A methionine on the face of a helix marks this site on the RNA 2',3'-cyclic phosphodiesterase of Methylomonas. Mostly polar residues surround it, and a neighbouring helix and short loop complete the surface. The binder is a nanobody, numbered sequentially along its chain rather than by an antibody scheme. All structures and binding effects here are a model's predictions, presumably reasonable but never measured.

Target: MKRLFFALWPDQNTRQQCQQVIQSLPGQGKPVVANNLHVTLVFLGNIDQARQIAITKAANTIDIQPMRLIFNHLNFWKKPAVVCLVAEQVDPAVSNLVAQLSMSARQLGIELDDRPYKPHITLLRKAKSQVNIDFNPIHWQSNSFCLVESCSTTSGVEYRVIERWTMPD

Starting nanobody: EVQLVESGGGLVQTGDSLRLSCAASGSTSSISLMAWFRQAPGKQRELVARVSRSGKTYYADFAKVRFTISRDTAKQTVYLQMSSLRPEDTAVYYCAVVANARFYWGQGTQVTVSS

The predicted pose of the binder on its target:
Amino acid sequence: MKRLFFALWPDQNTRQQCQQVIQSLPGQGKPVVANNLHVTLVFLGNIDQARQIAITKAANTIDIQPMRLIFNHLNFWKKPAVVCLVAEQVDPAVSNLVAQLSMSARQLGIELDDRPYKPHITLLRKAKSQVNIDFNPIHWQSNSFCLVESCSTTSGVEYRVIERWTMPD
Amino acid sequence: EVQLVESGGGLVQTGDSLRLSCAASGSTSSISLMAWFRQAPGKQRELVARVSRSGKTYYADFAKVRFTISRDTAKQTVYLQMSSLRPEDTAVYYCAVVANARFYWGQGTQVTVSS
């Protein structure tokens, strides 16, 4: 069993911009380390090897389009206790990818969250309150998506990219 | 705003072939994926096959050998060619598409395979 999710994985420039926003935040909570910054597409949960192989084959059948994201707000979400960068407008290419991945997962008997999809990058964990700072909106175009394993370690959560799907040239 | 119209179902005998068709109309330029599902009496709806805009296909295990999905982009139509039909293939077959981050379903077409 592996704890898996599909994600968009920020390039170095986008990652550096996220780190600049983190550095501007008030000293509360635990900053997400640079290597852990990502946009979750679909959380799959604990998945056996047979379902991992099947979901990978299903993902191979998805046509990838450029996915444009503009992160222009910081939101505090109390229940998970996080501060996130959020995109107010969602490129239909992102929403269509999420719908296709969700369809594939449900066909394999994976229970998924029914809440509306909101693309976000978590910047702080164990956060206590909303943060209001000015920052330049982060523009990012992703041409790929990943299957990622979430690994618990003694020092926290580590993410390992297992598979990547990239738009053909 | 996608409308789906299935056709091609009916009563056939074991070993026969059938071709199902599903024509999409409306906002069809947003369709990313077209699929066939089926639902036998008393069972859950299950995937048969799907095809992407570029022609990439995925089949359920029971369908890999006997069924072929194809797509005519000019007509915005998806087909399911079913061969060597068996009584266990008896079901309502539904067309489905993903467009604008939503699933759209057809009304279904009955396929009945007699021994």

Initially, the binder's L33, F37 and F103 gather around that methionine, the target's M103. CDR2 lies along target residues K57 to D63, and CDR3 reaches the target's S95 and N96. Each candidate is built from and compared with the incumbent, the best design so far.

The first candidate carries N100H in CDR3, and predicted binding is stronger. The asparagine's backbone made a hydrogen bond to the target's N96, whereas the histidine only grazes that residue. The binder's R50 also loses its packing against the target's A58. These contacts do not explain the gain, but N100H is carried forward.

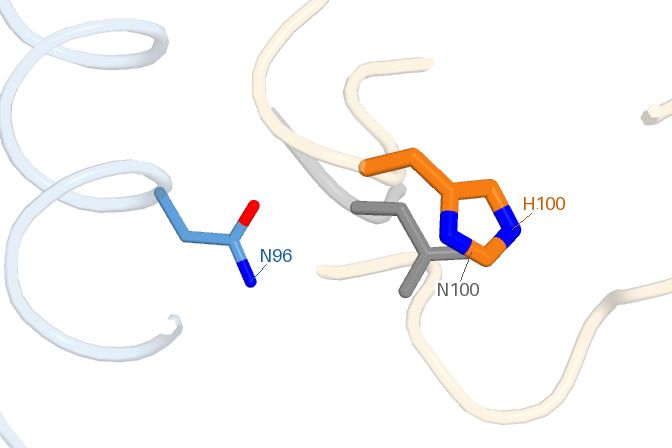
N100H beside the target's N96, with the old side chain in gray, the new one in orange and target residues in blue. Dashes in these pictures mark polar contacts in a single prediction; the text follows the consensus of the predictions, so the two can differ.

Combining R50I and K56Y in CDR2 makes predicted binding far weaker, and the model cannot place the nanobody reliably. In the incumbent, R50 hydrogen-bonds to the target's T61, S104 and A58 backbone, while K56 rests on T61 and forms a salt bridge with D63. Isoleucine's side chain cannot donate hydrogen bonds and tyrosine lacks the positive charge, so either replacement could be responsible.

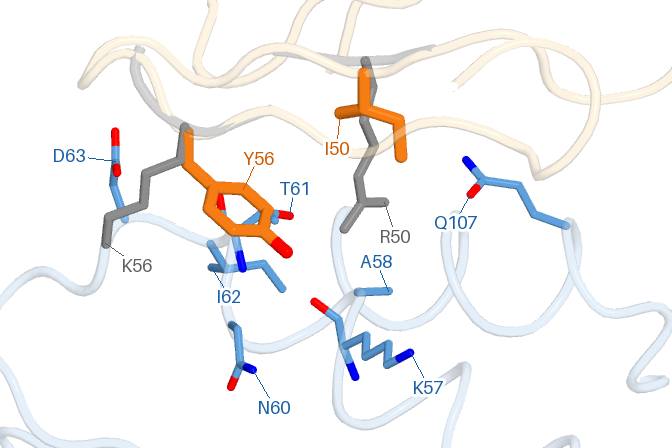
R50I and K56Y laid onto the incumbent's pose, near target residues including A58, T61 and D63.

With Y58L, also in CDR2, predicted binding is far stronger. The tyrosine spread across the target's K57, A58 and T61, while the leucine settles against A58 alone. Since the contact narrows, the benefit may lie in fit, with a compact hydrophobic group suiting the alanine's methyl better than a broad ring does. This candidate becomes the incumbent.

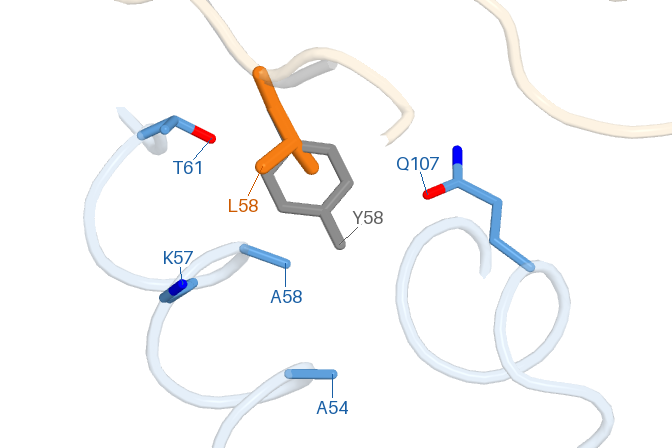
Y58L with target residues including K57, A58 and T61.

S32K in CDR1 and R102K in CDR3 together give weaker predicted binding. The serine, which in this incumbent hydrogen-bonds to the target's N96 and touches Q100, gives way to a lysine that leans on both without the bond. At binder position 102, either side chain merely brushes the target's A99. A long, charged residue may be awkward at position 32, though the pair does not isolate that effect.

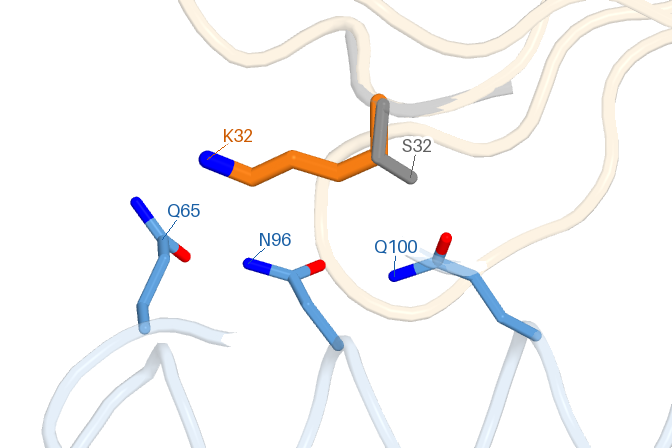
S32K near the target's Q65, N96 and Q100.

Predicted binding is far weaker for L33R in CDR1 paired with F103L in CDR3, and no dependable pose emerges. The binder's L33 lay against the target's Q100, and its F103 against the target's M103. Placing a charge at the first position or shrinking the ring at the second could disturb this close-fitting region.

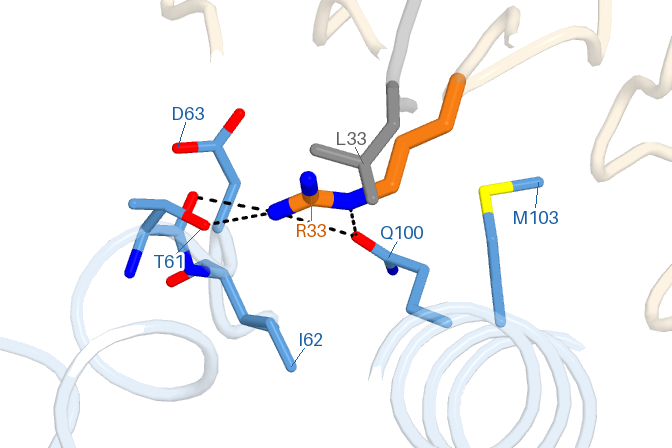
L33R among the target's T61, I62, D63, Q100 and M103.

The next candidate carries R50L alone, and its predicted binding is far weaker. Leucine touches the target's T61 but makes none of the arginine's hydrogen bonds to T61, S104 and the A58 backbone. Arginine's long side chain ends in a group that can donate to several acceptors at once, which probably lets it tie the two target helices to the binder.

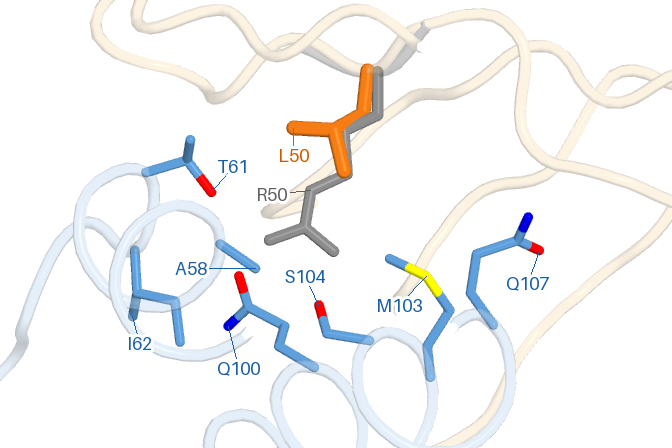
R50L among target residues including A58, T61 and S104.

Introducing S32P in CDR1 and V98I in CDR3 strengthens predicted binding. Proline gives up the serine's hydrogen bond but sits against the target's N96 and Q100. Isoleucine covers the same target residues as valine, A99, Q100 and M103, with an extra carbon, and the binder's L33 now reaches M103. A stiffer loop or fuller packing could account for the gain. Both replacements enter the incumbent, their contributions unresolved.

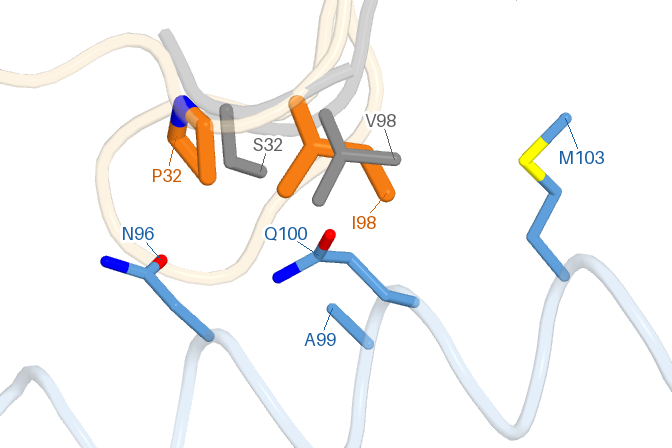
V98I and S32P facing the target's N96, A99, Q100 and M103.

L33I in CDR1 weakens predicted binding. Leucine touched both Q100 and M103 of the target, and isoleucine keeps only Q100. The two side chains are isomers, so shape is the likely issue: isoleucine branches nearer the backbone and may fit less comfortably here.

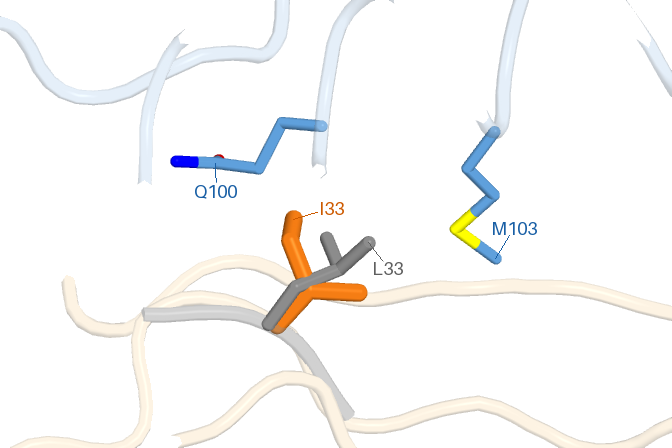
L33I beside the target's Q100 and M103.

When CDR3 receives A99T and A101L, predicted binding becomes far weaker. The binder's residue 99 stays at the fringe of the interface. Its A101 had nestled against the target's S95 and made a backbone hydrogen bond to N96, but the leucine holds no consistent contact. The binder's H100 takes over those contacts, and its R50 meets the target's M103 as L33 and F37 lose it. This reshuffling suggests that the loop has trouble accommodating the added bulk.

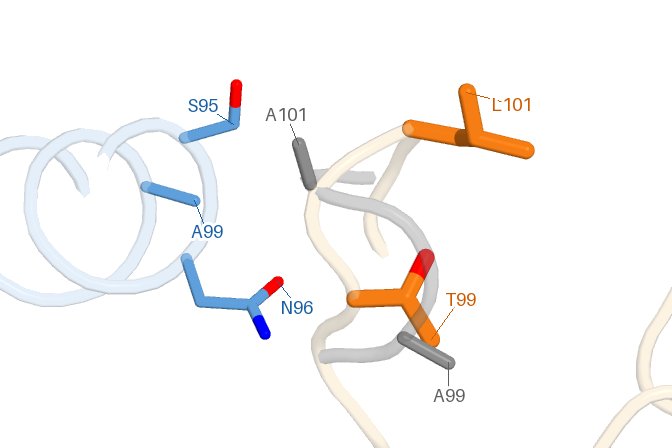
A101L and A99T near the target's S95, N96 and A99.

Under R50T in CDR2, predicted binding is weaker. Threonine is polar but short, and it only skims the target's M103, leaving the arginine's hydrogen bonds to A58, T61 and S104 unmade. The binder's P32 and L33 also lose the target's Q100, and L33 loses M103. Position 50 appears to need reach as well as polarity.

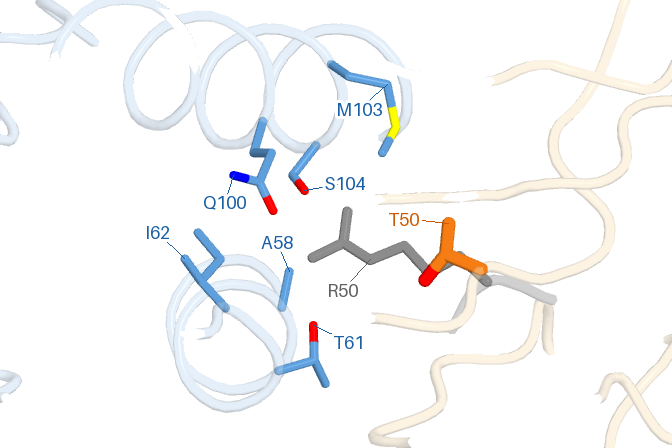
R50T among target residues including A58, T61, M103 and S104.

A candidate with A101G and F103E, both in CDR3, shows stronger predicted binding. Glycine gives up alanine's contact with the target's S95 but keeps the backbone hydrogen bond to N96, and the binder's H100 now bonds to N96 too. Glutamate still lies against the target's M103, as phenylalanine did, and adds a salt bridge to R106, although the binder's L33 slips off M103. Charge pairing and a more pliable loop are both plausible contributors, and the two replacements are kept.

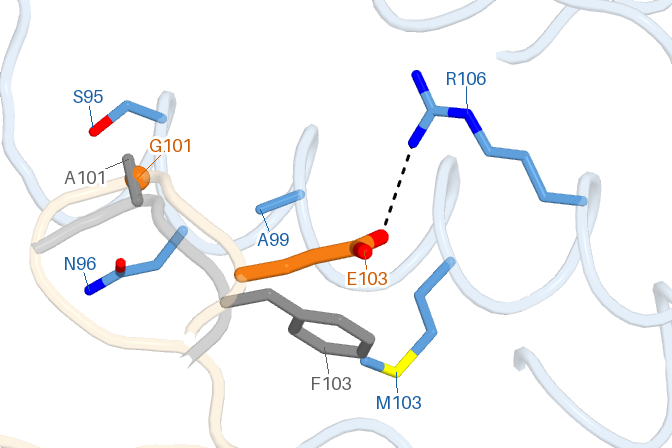
A101G and F103E with the target's S95, N96, A99, M103 and R106.

R53W in CDR2 leaves predicted binding essentially unchanged. Arginine and tryptophan both hydrogen-bond to the target's D63 through the backbone, which probably explains why such different side chains fare alike. The incumbent keeps R53.

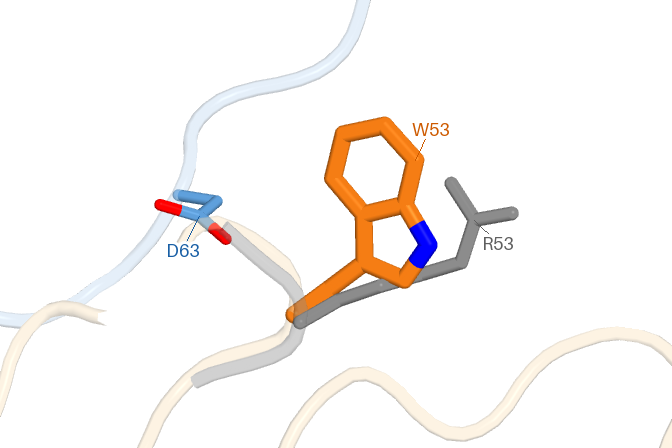
R53W beside the target's D63.

Predicted binding is also about the same with H100T in CDR3. Threonine preserves histidine's backbone hydrogen bond to the target's N96, so the ring seems dispensable in this setting. Why histidine improved on asparagine remains unexplained, and H100 stays.

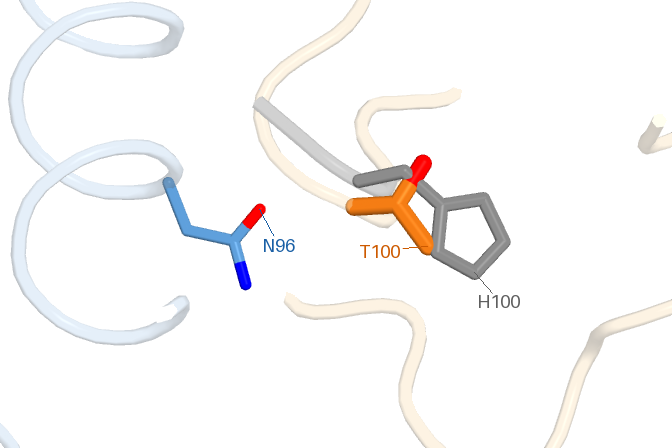
H100T beside the target's N96.

For L58S in CDR2, predicted binding is weaker. The leucine now lies against the target's K57 as well as A58, whereas serine loses both and makes only glancing contact with T61. Taken with the tyrosine result, this suggests that the position suits a hydrophobic side chain of intermediate size.

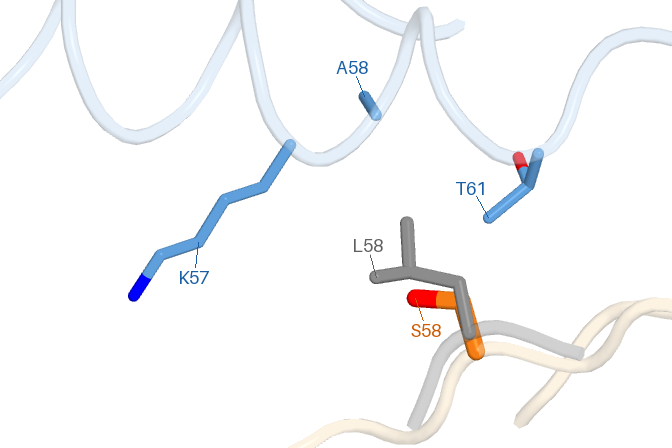
L58S with the target's K57, A58 and T61.

The CDR3 pair G101H and E103R makes predicted binding far weaker. Histidine keeps the backbone bond to the target's N96 and adds contact with S95, but the binder's H100 loses its own bond to N96. Arginine still touches the target's M103, yet the salt bridge to R106 is gone. Elsewhere, the binder's L33 regains M103 and its L58 loses the target's K57. Repulsion from R106 and crowding at binder position 101 could each contribute.

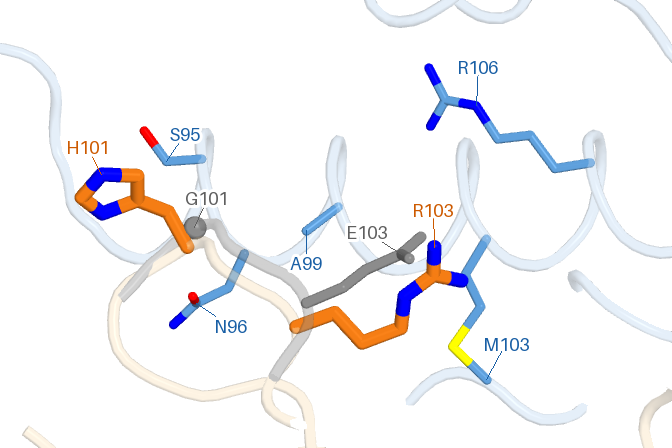
G101H and E103R with the target's S95, N96, A99, M103 and R106.

Pairing L33F in CDR1 with A99Y in CDR3 yields weaker predicted binding. Phenylalanine retains leucine's contact with the target's Q100 and extends to M103, while tyrosine, like the alanine before it, scarcely meets the target's N96. The contacts do not account for the decline, but they show that reaching M103 from position 33 is no guarantee of improvement.

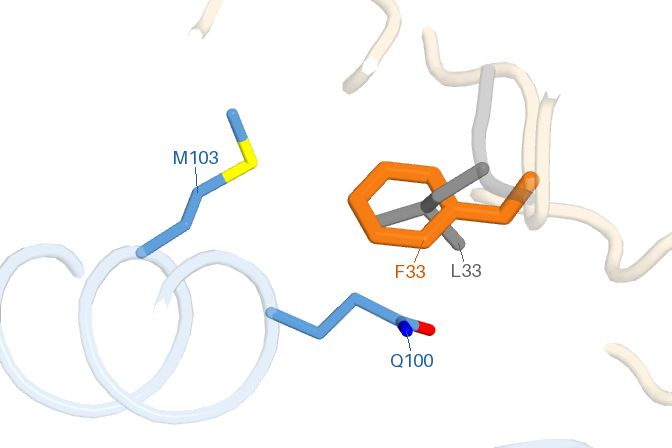
L33F beside the target's Q100 and M103.

With I98H and A99V in CDR3, predicted binding is far weaker. Histidine keeps isoleucine's contacts with the target's A99 and M103 but loses Q100, and valine remains peripheral, near the target's N96. The binder's F37 and E103 both leave M103, and the salt bridge to R106 breaks. A polar ring may fit poorly in this hydrophobic cluster, though the valine could share the responsibility.

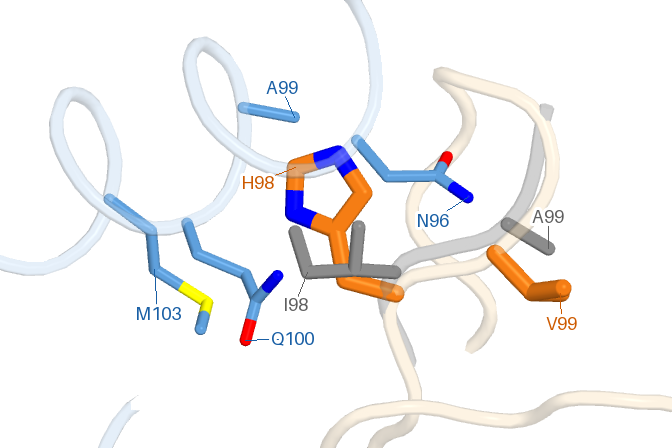
I98H and A99V facing the target's N96, A99, Q100 and M103.

P32A in CDR1 combined with R102K in CDR3 leaves predicted binding about level. Alanine keeps proline's contact with the target's N96 but not Q100, and lysine, like arginine, just brushes the target's A99. Proline therefore seems inessential, and the apparent tolerance of R102K points tentatively to S32K as the earlier liability. The incumbent stands.

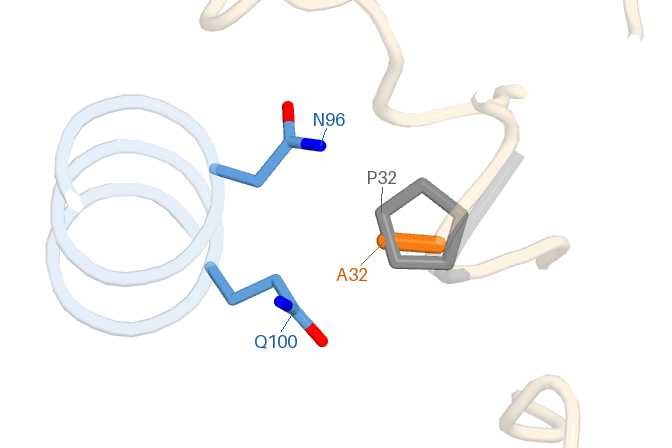
P32A beside the target's N96 and Q100.

The best design overall carries S32P, Y58L, V98I, N100H, A101G and F103E. Its predicted binding is far stronger than the starting nanobody's, and its interface is modelled with confidence.

Final nanobody: EVQLVESGGGLVQTGDSLRLSCAASGSTSSIPLMAWFRQAPGKQRELVARVSRSGKTLYADFAKVRFTISRDTAKQTVYLQMSSLRPEDTAVYYCAVIAHGREYWGQGTQVTVSS

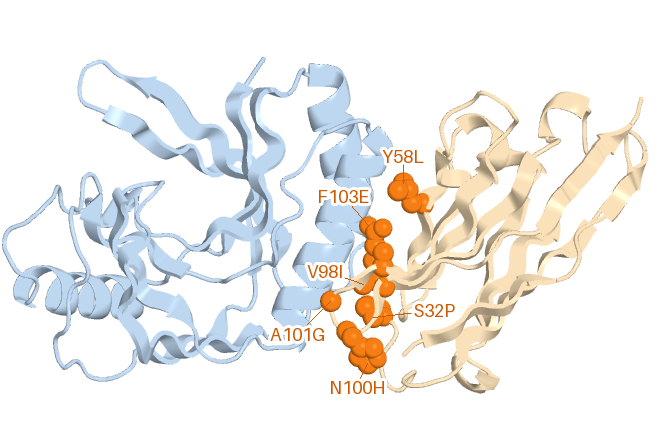
The final complex, with the target in pale blue, the binder in pale orange and side chains that differ from the start as orange spheres.

For this target, the predictions favor a hydrophobic cluster with polar anchors around it. The binder's I98 and framework F37 meet the target's M103, with L33 against Q100 and framework L47 against Q107. An acidic residue at binder position 103 can lie along the methionine and pair with the target's R106. In CDR2, position 50 favors arginine for its hydrogen bonds to the target's A58, T61 and S104, and position 58 favors leucine over tyrosine or serine. The binder's S52, S54, K56 and residue 53 backbone hold the target's D63, while the backbone at positions 100 and 101 engages the target's N96.

The predictions argue against shortening R50 or exchanging L33 for isoleucine. Less certainly, because these replacements came in pairs, they favor small residues at binder positions 32, 99 and 101, and disfavor a polar ring at 98 or a positive charge at 33 or 103. Positions 53 and 102 appear to leave some freedom.